Scientist: Which surface of the target, PTS sugar transporter subunit IIA, does this minibinder cover? Here are the sequences.

Target: MRLLDYLDPALIELHLPGTTKREILANLVSLLVAQGTVPSRADLLDSLLEREGLGSTGIGHGVAIPHGRCAVLEQPAIVFARSDAEVDFDSIDGLPTRIFFLLVAPDNGGNEHLHLLAKVARLMRDAATRAKLLDCERPEQVLELFGTQDPA

Starting binder: QKEKVEKAEKAVKRELLKIFKELDGDEDDLKEVRKKVRKLMKEWRKTGDIKKQFKLIREYIREMPDEEAAWNFSIVAQAMLDVFSKAQQ

Folding the sequences together gives this model.
């Protein structure tokens, strides 16, 4: 499947607030709450913090893919966000992070979100794609980029 | 305890087959990624210690021959950590 099938323009934030890992994760979850995807922050945020405590989801080159599970979901959800600030996310390469993909899976035991993680990571390997994401001014530009870079 | 370790190993092997199909890289780089994955699986069988897994992953990243191999390994490692963490719940 395509990343576009999971991306909603309302879940694209180009000016994500926060300066700490906890703040970033909380603000990512707040986007899902505001959009109506999840009813409240607490359970999902706890899941993300628990996963992050086992080892950072910052995969390098300024990219993090925080992920967790949420009982209320029937299918995976994705948030794309970019921070104006360079955030210390304890990334695997020791560099700060500005690009965030939050992946949330249903709690029903499936692992289909790992395919989304692999697709995101494959796209983020390309430096030109990362540079274009940093230059986007509107959510539609993010969607257009993913449409051309992950066609199916 | 021991059953949880074995169940997680089986689940990881299943998911890694799918993920390796999506990886780009030359044969030598993927061979190095697979070598480190086997070391992680051996350590998991011995201890089932997820904190140890993350420490080893960071060490193995520095041992990769180039940035492409390191990136591919980081993807595989994130998937392994996800499956291992689920098994401890």
């Amino acid at each position: 499947m395509r990343l576009l099938d999971y991306l909603d323009p309302a879940l694209i934030e180009l000016h994500l607030p926060g300066t700490t890992k906890r703040e970033i994760l909380a603000n990512l979850v707040s986007l899902l709450v505001a959009q109506g995807t999840v009813p409240s922050r607490a359970d999902l945020l706890d899941s993300l913090l628990e996963r992050e405590g086992l080892g950072s989801t910052g995969i390098g080159h300024g990219v993090a893919i925080p992920h967790g599970r949420c009982a209320v979901l029937e299918q995976p959800a994705i948030v794309f966000a970019r921070s104006d600030a360079e955030v210390d996310f304890d990334s695997i390469d020791g560099l700060p992070t500005r690009i965030f993909f939050l992946l949330v899976a249903p709690d029903n035991g499936g692992n289909e979100h790992l395919h989304l993680l692999a697709k995101v990571a494959r796209l983020m390997r390309d430096a030109a794609t990362r540079a274009k994401l940093l230059d986007c001014e509107r959510p539609e530009q993010v969607l257009e980029l993913f449409g051309t870079q992950d066609p199916a | 305890q021991k059953e949880k370790v074995e169940k997680a190993e089986k689940a990881v092997k299943r998911e890694l087959l799918k993920i390796f199909k999506e990886l780009d890289g030359d044969e030598d780089d993927l061979k190095e990624v697979r070598k480190k994955v086997r070391k992680l699986m051996k350590e998991w069988r011995k201890t089932g210690d997820i904190k140890k897994q993350f420490k080893l992953i960071r060490e193995y990243i520095r041992e990769m021959p180039d940035e492409e191999a390191a990136w591919n390994f980081s993807i595989v490692a994130q998937a392994m950590l996800d499956v291992f963490s689920k098994a401890q719940q």

Colleague: It covers a largely nonpolar patch of helix and loop, including the target's I59, L114, A118 and A121, bordered by histidines and arginines. Binder helix 4 lies across it, with helices 1 and 3 contributing at the sides. All structures and binding effects here are computational predictions, not measurements.

Scientist: The first candidate has E15Y, in binder helix 1. How does it fare?

Colleague: The prediction is essentially unchanged, so the starting design stays. Both side chains lie against the target's N111 and L114. Tyrosine hydrogen-bonds to the backbone of N111, apparently an even trade for glutamate's bond to that residue.

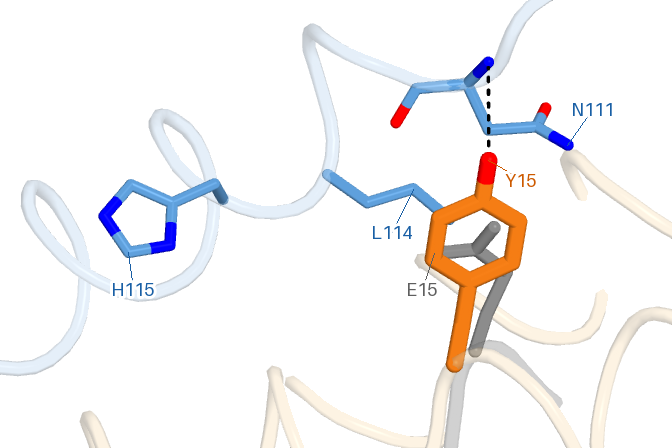
E15Y beside target N111, L114 and H115, with the old side chain gray, the new one orange and target residues blue. Throughout, dashed lines are the polar contacts of just the one model drawn; only those that persist from model to model count as bonds in the text.

Scientist: What about D82Y, in helix 4?

Colleague: Neither a gain nor a loss is predicted. Aspartate forms a salt bridge with the target's R69 and hydrogen bonds with H67 and H113. Tyrosine keeps the H113 bond and rests against both histidines, which may offset the lost charge pairing.

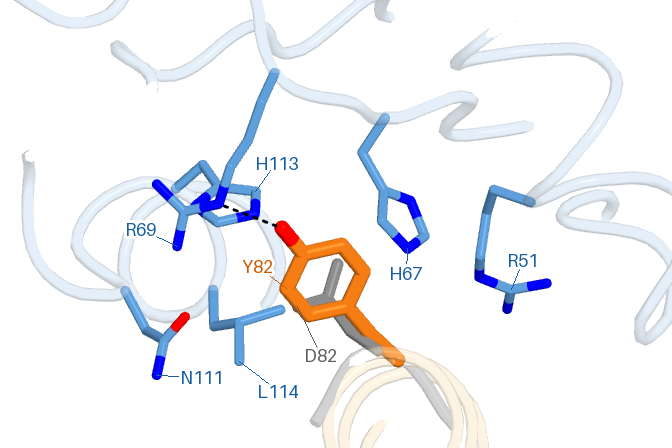
D82Y with target R51, H67, R69, N111, H113 and L114.

Scientist: And D24E, in the loop after helix 1?

Colleague: That gives a predicted gain and becomes the best design so far. Aspartate holds the target's R125 through a salt bridge and a backbone hydrogen bond, whereas the longer glutamate only grazes R122 and R125. The benefit may come from its neighbors: binder L23 now makes a backbone bond to R125, and binder E22 pairs with the target's K119.

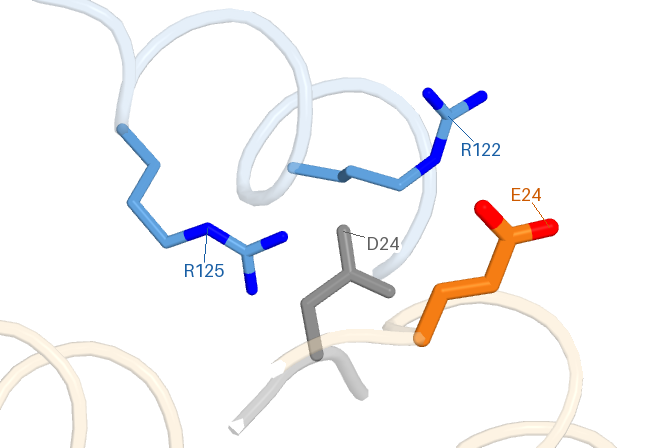
D24E near target R122 and R125.

Scientist: With E24 in place, what does L23W do at the end of helix 1?

Colleague: It brings a predicted loss. Leucine's backbone bond to the target's R125 disappears, and tryptophan finds no steady contact. Binder E22 also loses touch with the target's A118 and K119, suggesting that the bulky ring unsettles this corner.

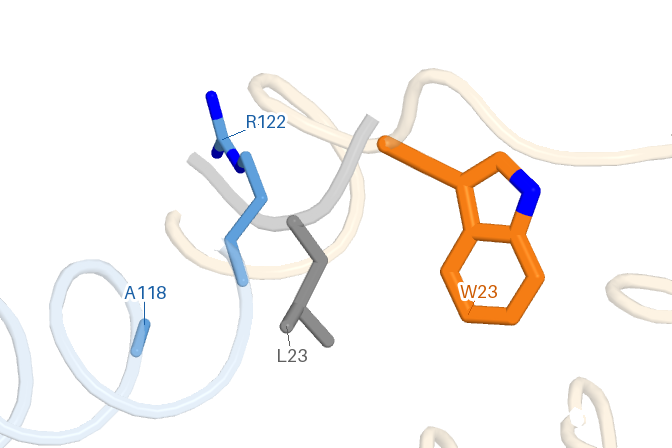
L23W near target A118 and R122.

Scientist: How does F54Y, in helix 3, compare?

Colleague: A gain is predicted, so Y54 joins E24 in the best design so far. The ring still sits against the target's G55, and a hydrogen bond to the backbone of S56 appears. Tyrosine plausibly suits this loop because its hydroxyl can engage exposed backbone without sacrificing the aromatic contact.

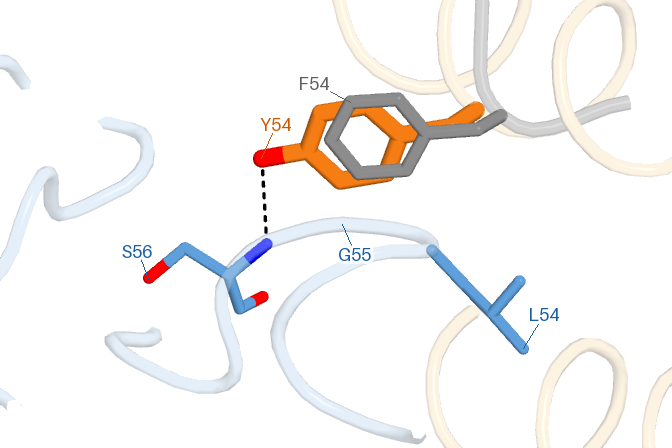
F54Y with target L54, G55 and S56.

Scientist: What happens with E22Q, in helix 1?

Colleague: The result is a predicted loss. Glutamate forms salt bridges with the target's K119 and R122 and lies against H115 and A118. Glutamine retains only the hydrogen bond to H115. The negative charge seems worth having here, even with the target's like-charged D150 nearby.

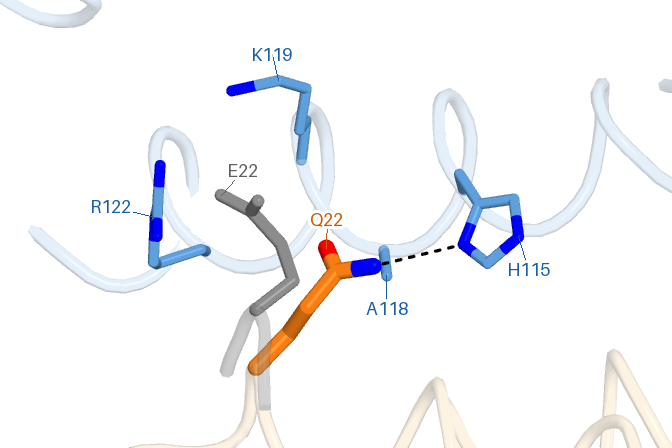
E22Q with target H115, A118, K119 and R122.

Scientist: And the mutation I57L, in helix 3?

Colleague: It comes out about level in the predictions. Isoleucine only brushes the target's I92, and leucine has no lasting contact, so little seems at stake directly. Binder Y54 and Q78 lose their bonds to the target's S56 backbone without an evident cost, which cautions against reading much into any single bond.

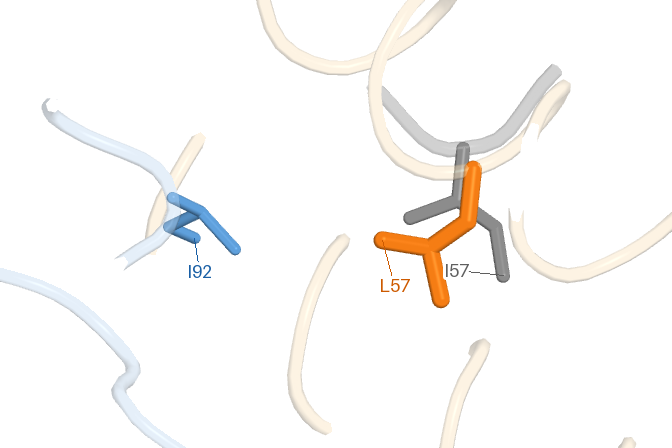
I57L near target I92.

Scientist: What does L23V do?

Colleague: This candidate shows a predicted loss. Like tryptophan, the smaller valine loses the backbone bond to the target's R125 and makes no steady contact, so excess bulk cannot be the whole story. Branching next to the backbone may suit this helix end poorly.

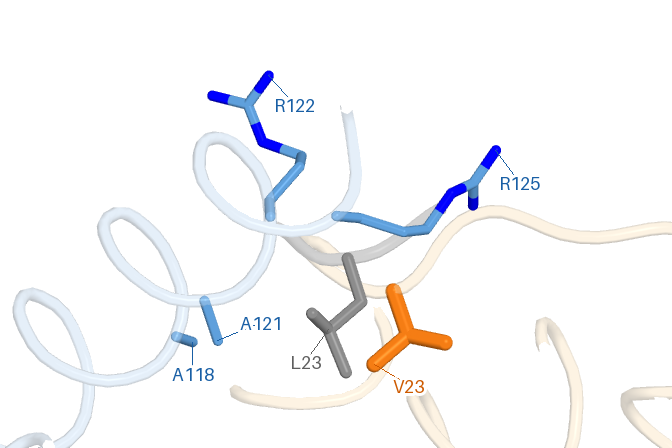
L23V near target A118, A121, R122 and R125.

Scientist: How about E67P, in helix 4?

Colleague: No real change is predicted. Glutamate just skims the target's H61, and proline has no steady partner. Proline often disrupts helices, but it is usually tolerated near their start, which may apply here.

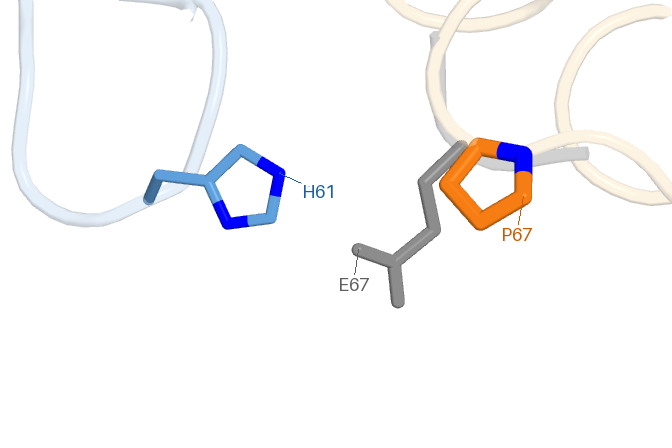
E67P near target H61.

Scientist: And K51Y, in helix 3?

Colleague: The prediction holds steady. Lysine has no consistent target contact in the best design so far, while tyrosine leans against the target's L54. That extra nonpolar contact apparently adds too little to matter, and lysine stays.

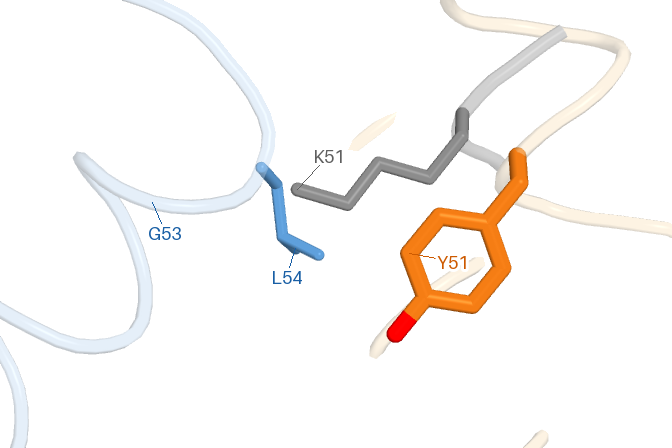
K51Y beside target G53 and L54.

Scientist: What comes of I75V, in helix 4?

Colleague: A predicted gain, and V75 is carried forward with E24 and Y54. Isoleucine touches the target's I59 and A121, whereas valine touches only A121. The contacts alone don't explain the improvement, though a smaller side chain might let the helix settle more comfortably.

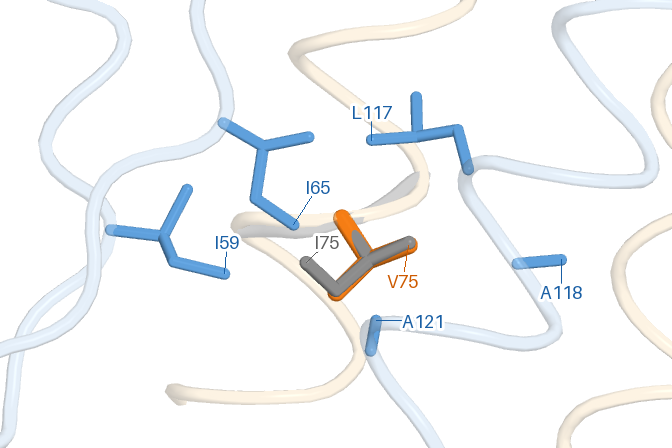
I75V among target I59, I65, L117, A118 and A121.

Scientist: How does K18I fare, in helix 1?

Colleague: It is predicted to be roughly neutral. Lysine has no steady partner at this stage, while isoleucine reaches the target's N111, L114 and H115. Meanwhile binder E15 loses its contact with N111, and E22 its salt bridge to the target's R122, so the changes may cancel.

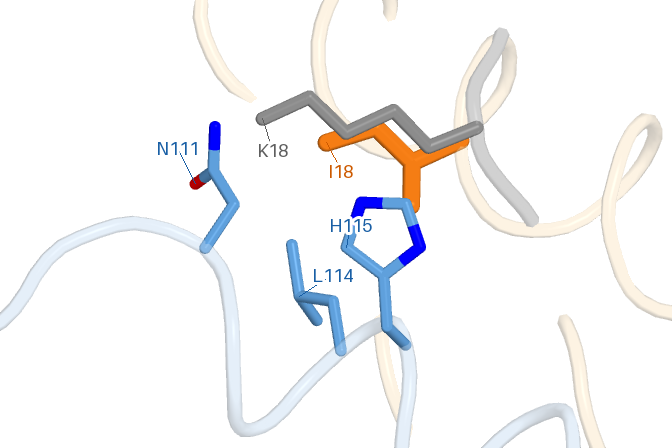
K18I beside target N111, L114 and H115.

Scientist: What about W71F, in helix 4?

Colleague: Here the prediction is a loss. Tryptophan nestles among the target's I59, H61, V63, A121, M124 and R125, and hydrogen-bonds to the backbone of A121. Phenylalanine keeps most of those neighbors and adds G60, but loses V63 and cannot make that bond. These differences alone don't establish the cause.

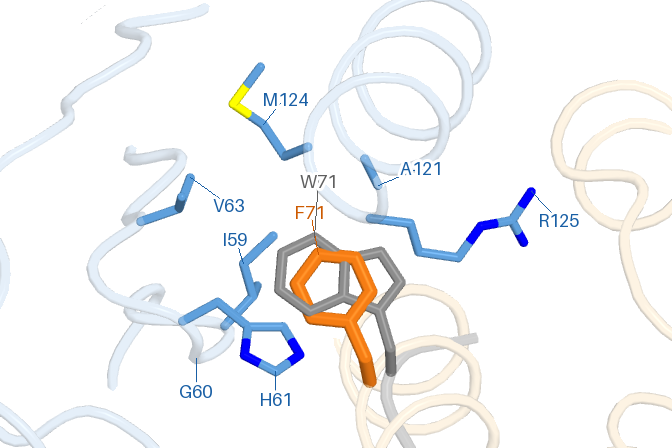
W71F among target I59, G60, H61, V63, A121, M124 and R125.

Scientist: And L23D?

Colleague: The predicted loss is large. Leucine lies against the target's R122 and bonds through its backbone to R125. Aspartate makes salt bridges with both arginines, but the backbone bond goes, and binder E22 loses its hold on the target's H115 and A118. The new charge pairs seem to come at the expense of the surrounding fit.

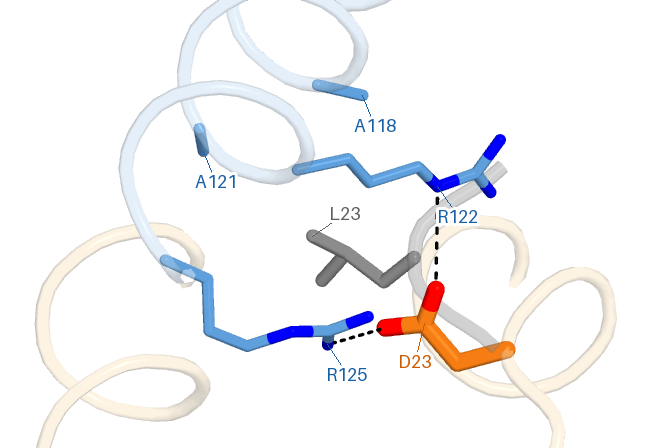
L23D with target A118, A121, R122 and R125.

Scientist: What does L23F give?

Colleague: It also gives a predicted loss. Phenylalanine makes only glancing contact with the target's A118, R122 and R125, in place of leucine's firmer contact with R122 and backbone bond to R125. Every substitution tried here loses that bond, suggesting that leucine's shape helps position the backbone.

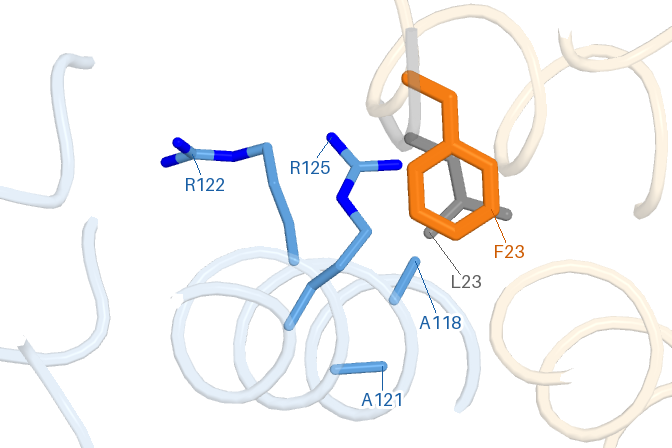
L23F with target A118, A121, R122 and R125.

Scientist: How does I19V compare, in helix 1?

Colleague: The predictions barely separate it from the best design so far. Isoleucine rests on the target's A118, while the shorter valine only brushes A118 and L114. This spot seems to tolerate a looser nonpolar contact, but isoleucine stays.

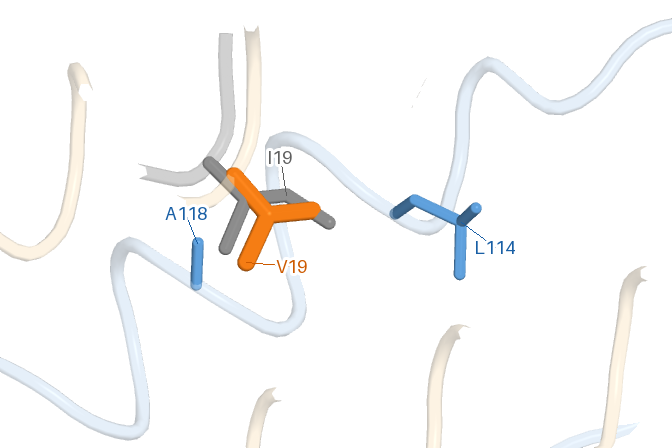
I19V near target L114 and A118.

Scientist: And W71V?

Colleague: Its predicted effect is about nil, so tryptophan stays. Valine still meets the target's H61, A121, M124 and R125, but loses I59, V63 and the hydrogen bond to A121. Losing that bond therefore cannot by itself explain phenylalanine's result. Binder L23 and E24 pick up contacts nearby, which might compensate, but why valine is tolerated remains unclear.

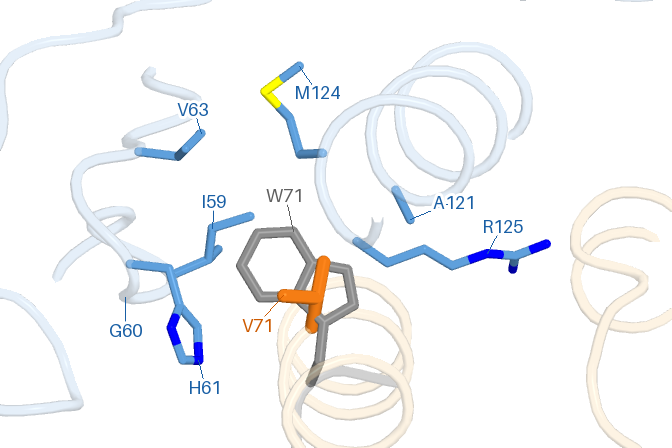
W71V among target I59, G60, H61, V63, A121, M124 and R125.

Scientist: Which design is best overall?

Colleague: The one combining D24E, F54Y and I75V. It shows a large predicted gain over the start, and its interface is modelled with confidence.

Final binder: QKEKVEKAEKAVKRELLKIFKELEGDEDDLKEVRKKVRKLMKEWRKTGDIKKQYKLIREYIREMPDEEAAWNFSVVAQAMLDVFSKAQQ

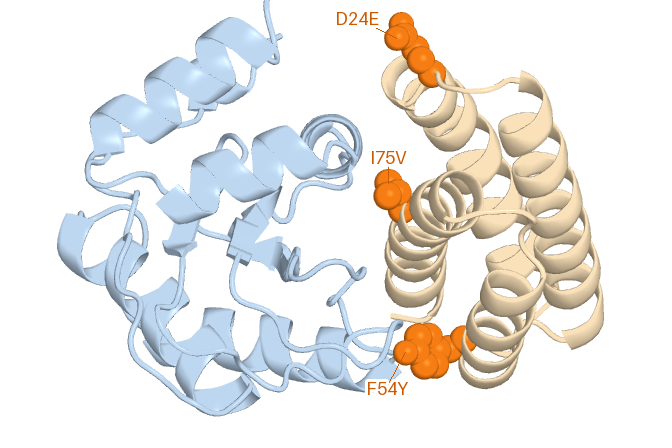
The whole final complex, with the target pale blue, the binder pale orange and the side chains that differ from the start as orange spheres.

Scientist: So what does this target want from a binder?

Colleague: Along its helix from H115 to R125, the predictions favor an acidic binder residue at 22, facing the target's K119 and R122, followed by leucine at 23 with its backbone bonded to R125. At 24 they prefer glutamate to aspartate, apparently for an indirect benefit. Beside the target's G55 and S56, they favor tyrosine at binder position 54, offering both a ring and a hydroxyl.

In helix 4, they favor a compact valine at 75, against the target's A121. Tryptophan at 71 makes broad contact, though valine does about as well. Binder Q78 hydrogen-bonds to the target's R51 and S56, but no mutation tests its importance. Binder position 82 accepts aspartate or tyrosine, each able to bond to the target's H113.

The predictions argue against glutamine at 22, phenylalanine at 71 and replacing leucine at 23, especially with aspartate. Extra nonpolar contact at 18 or 51 brings no computed advantage, so they favor side chains that preserve their neighbors' fit over those that simply touch more of the target.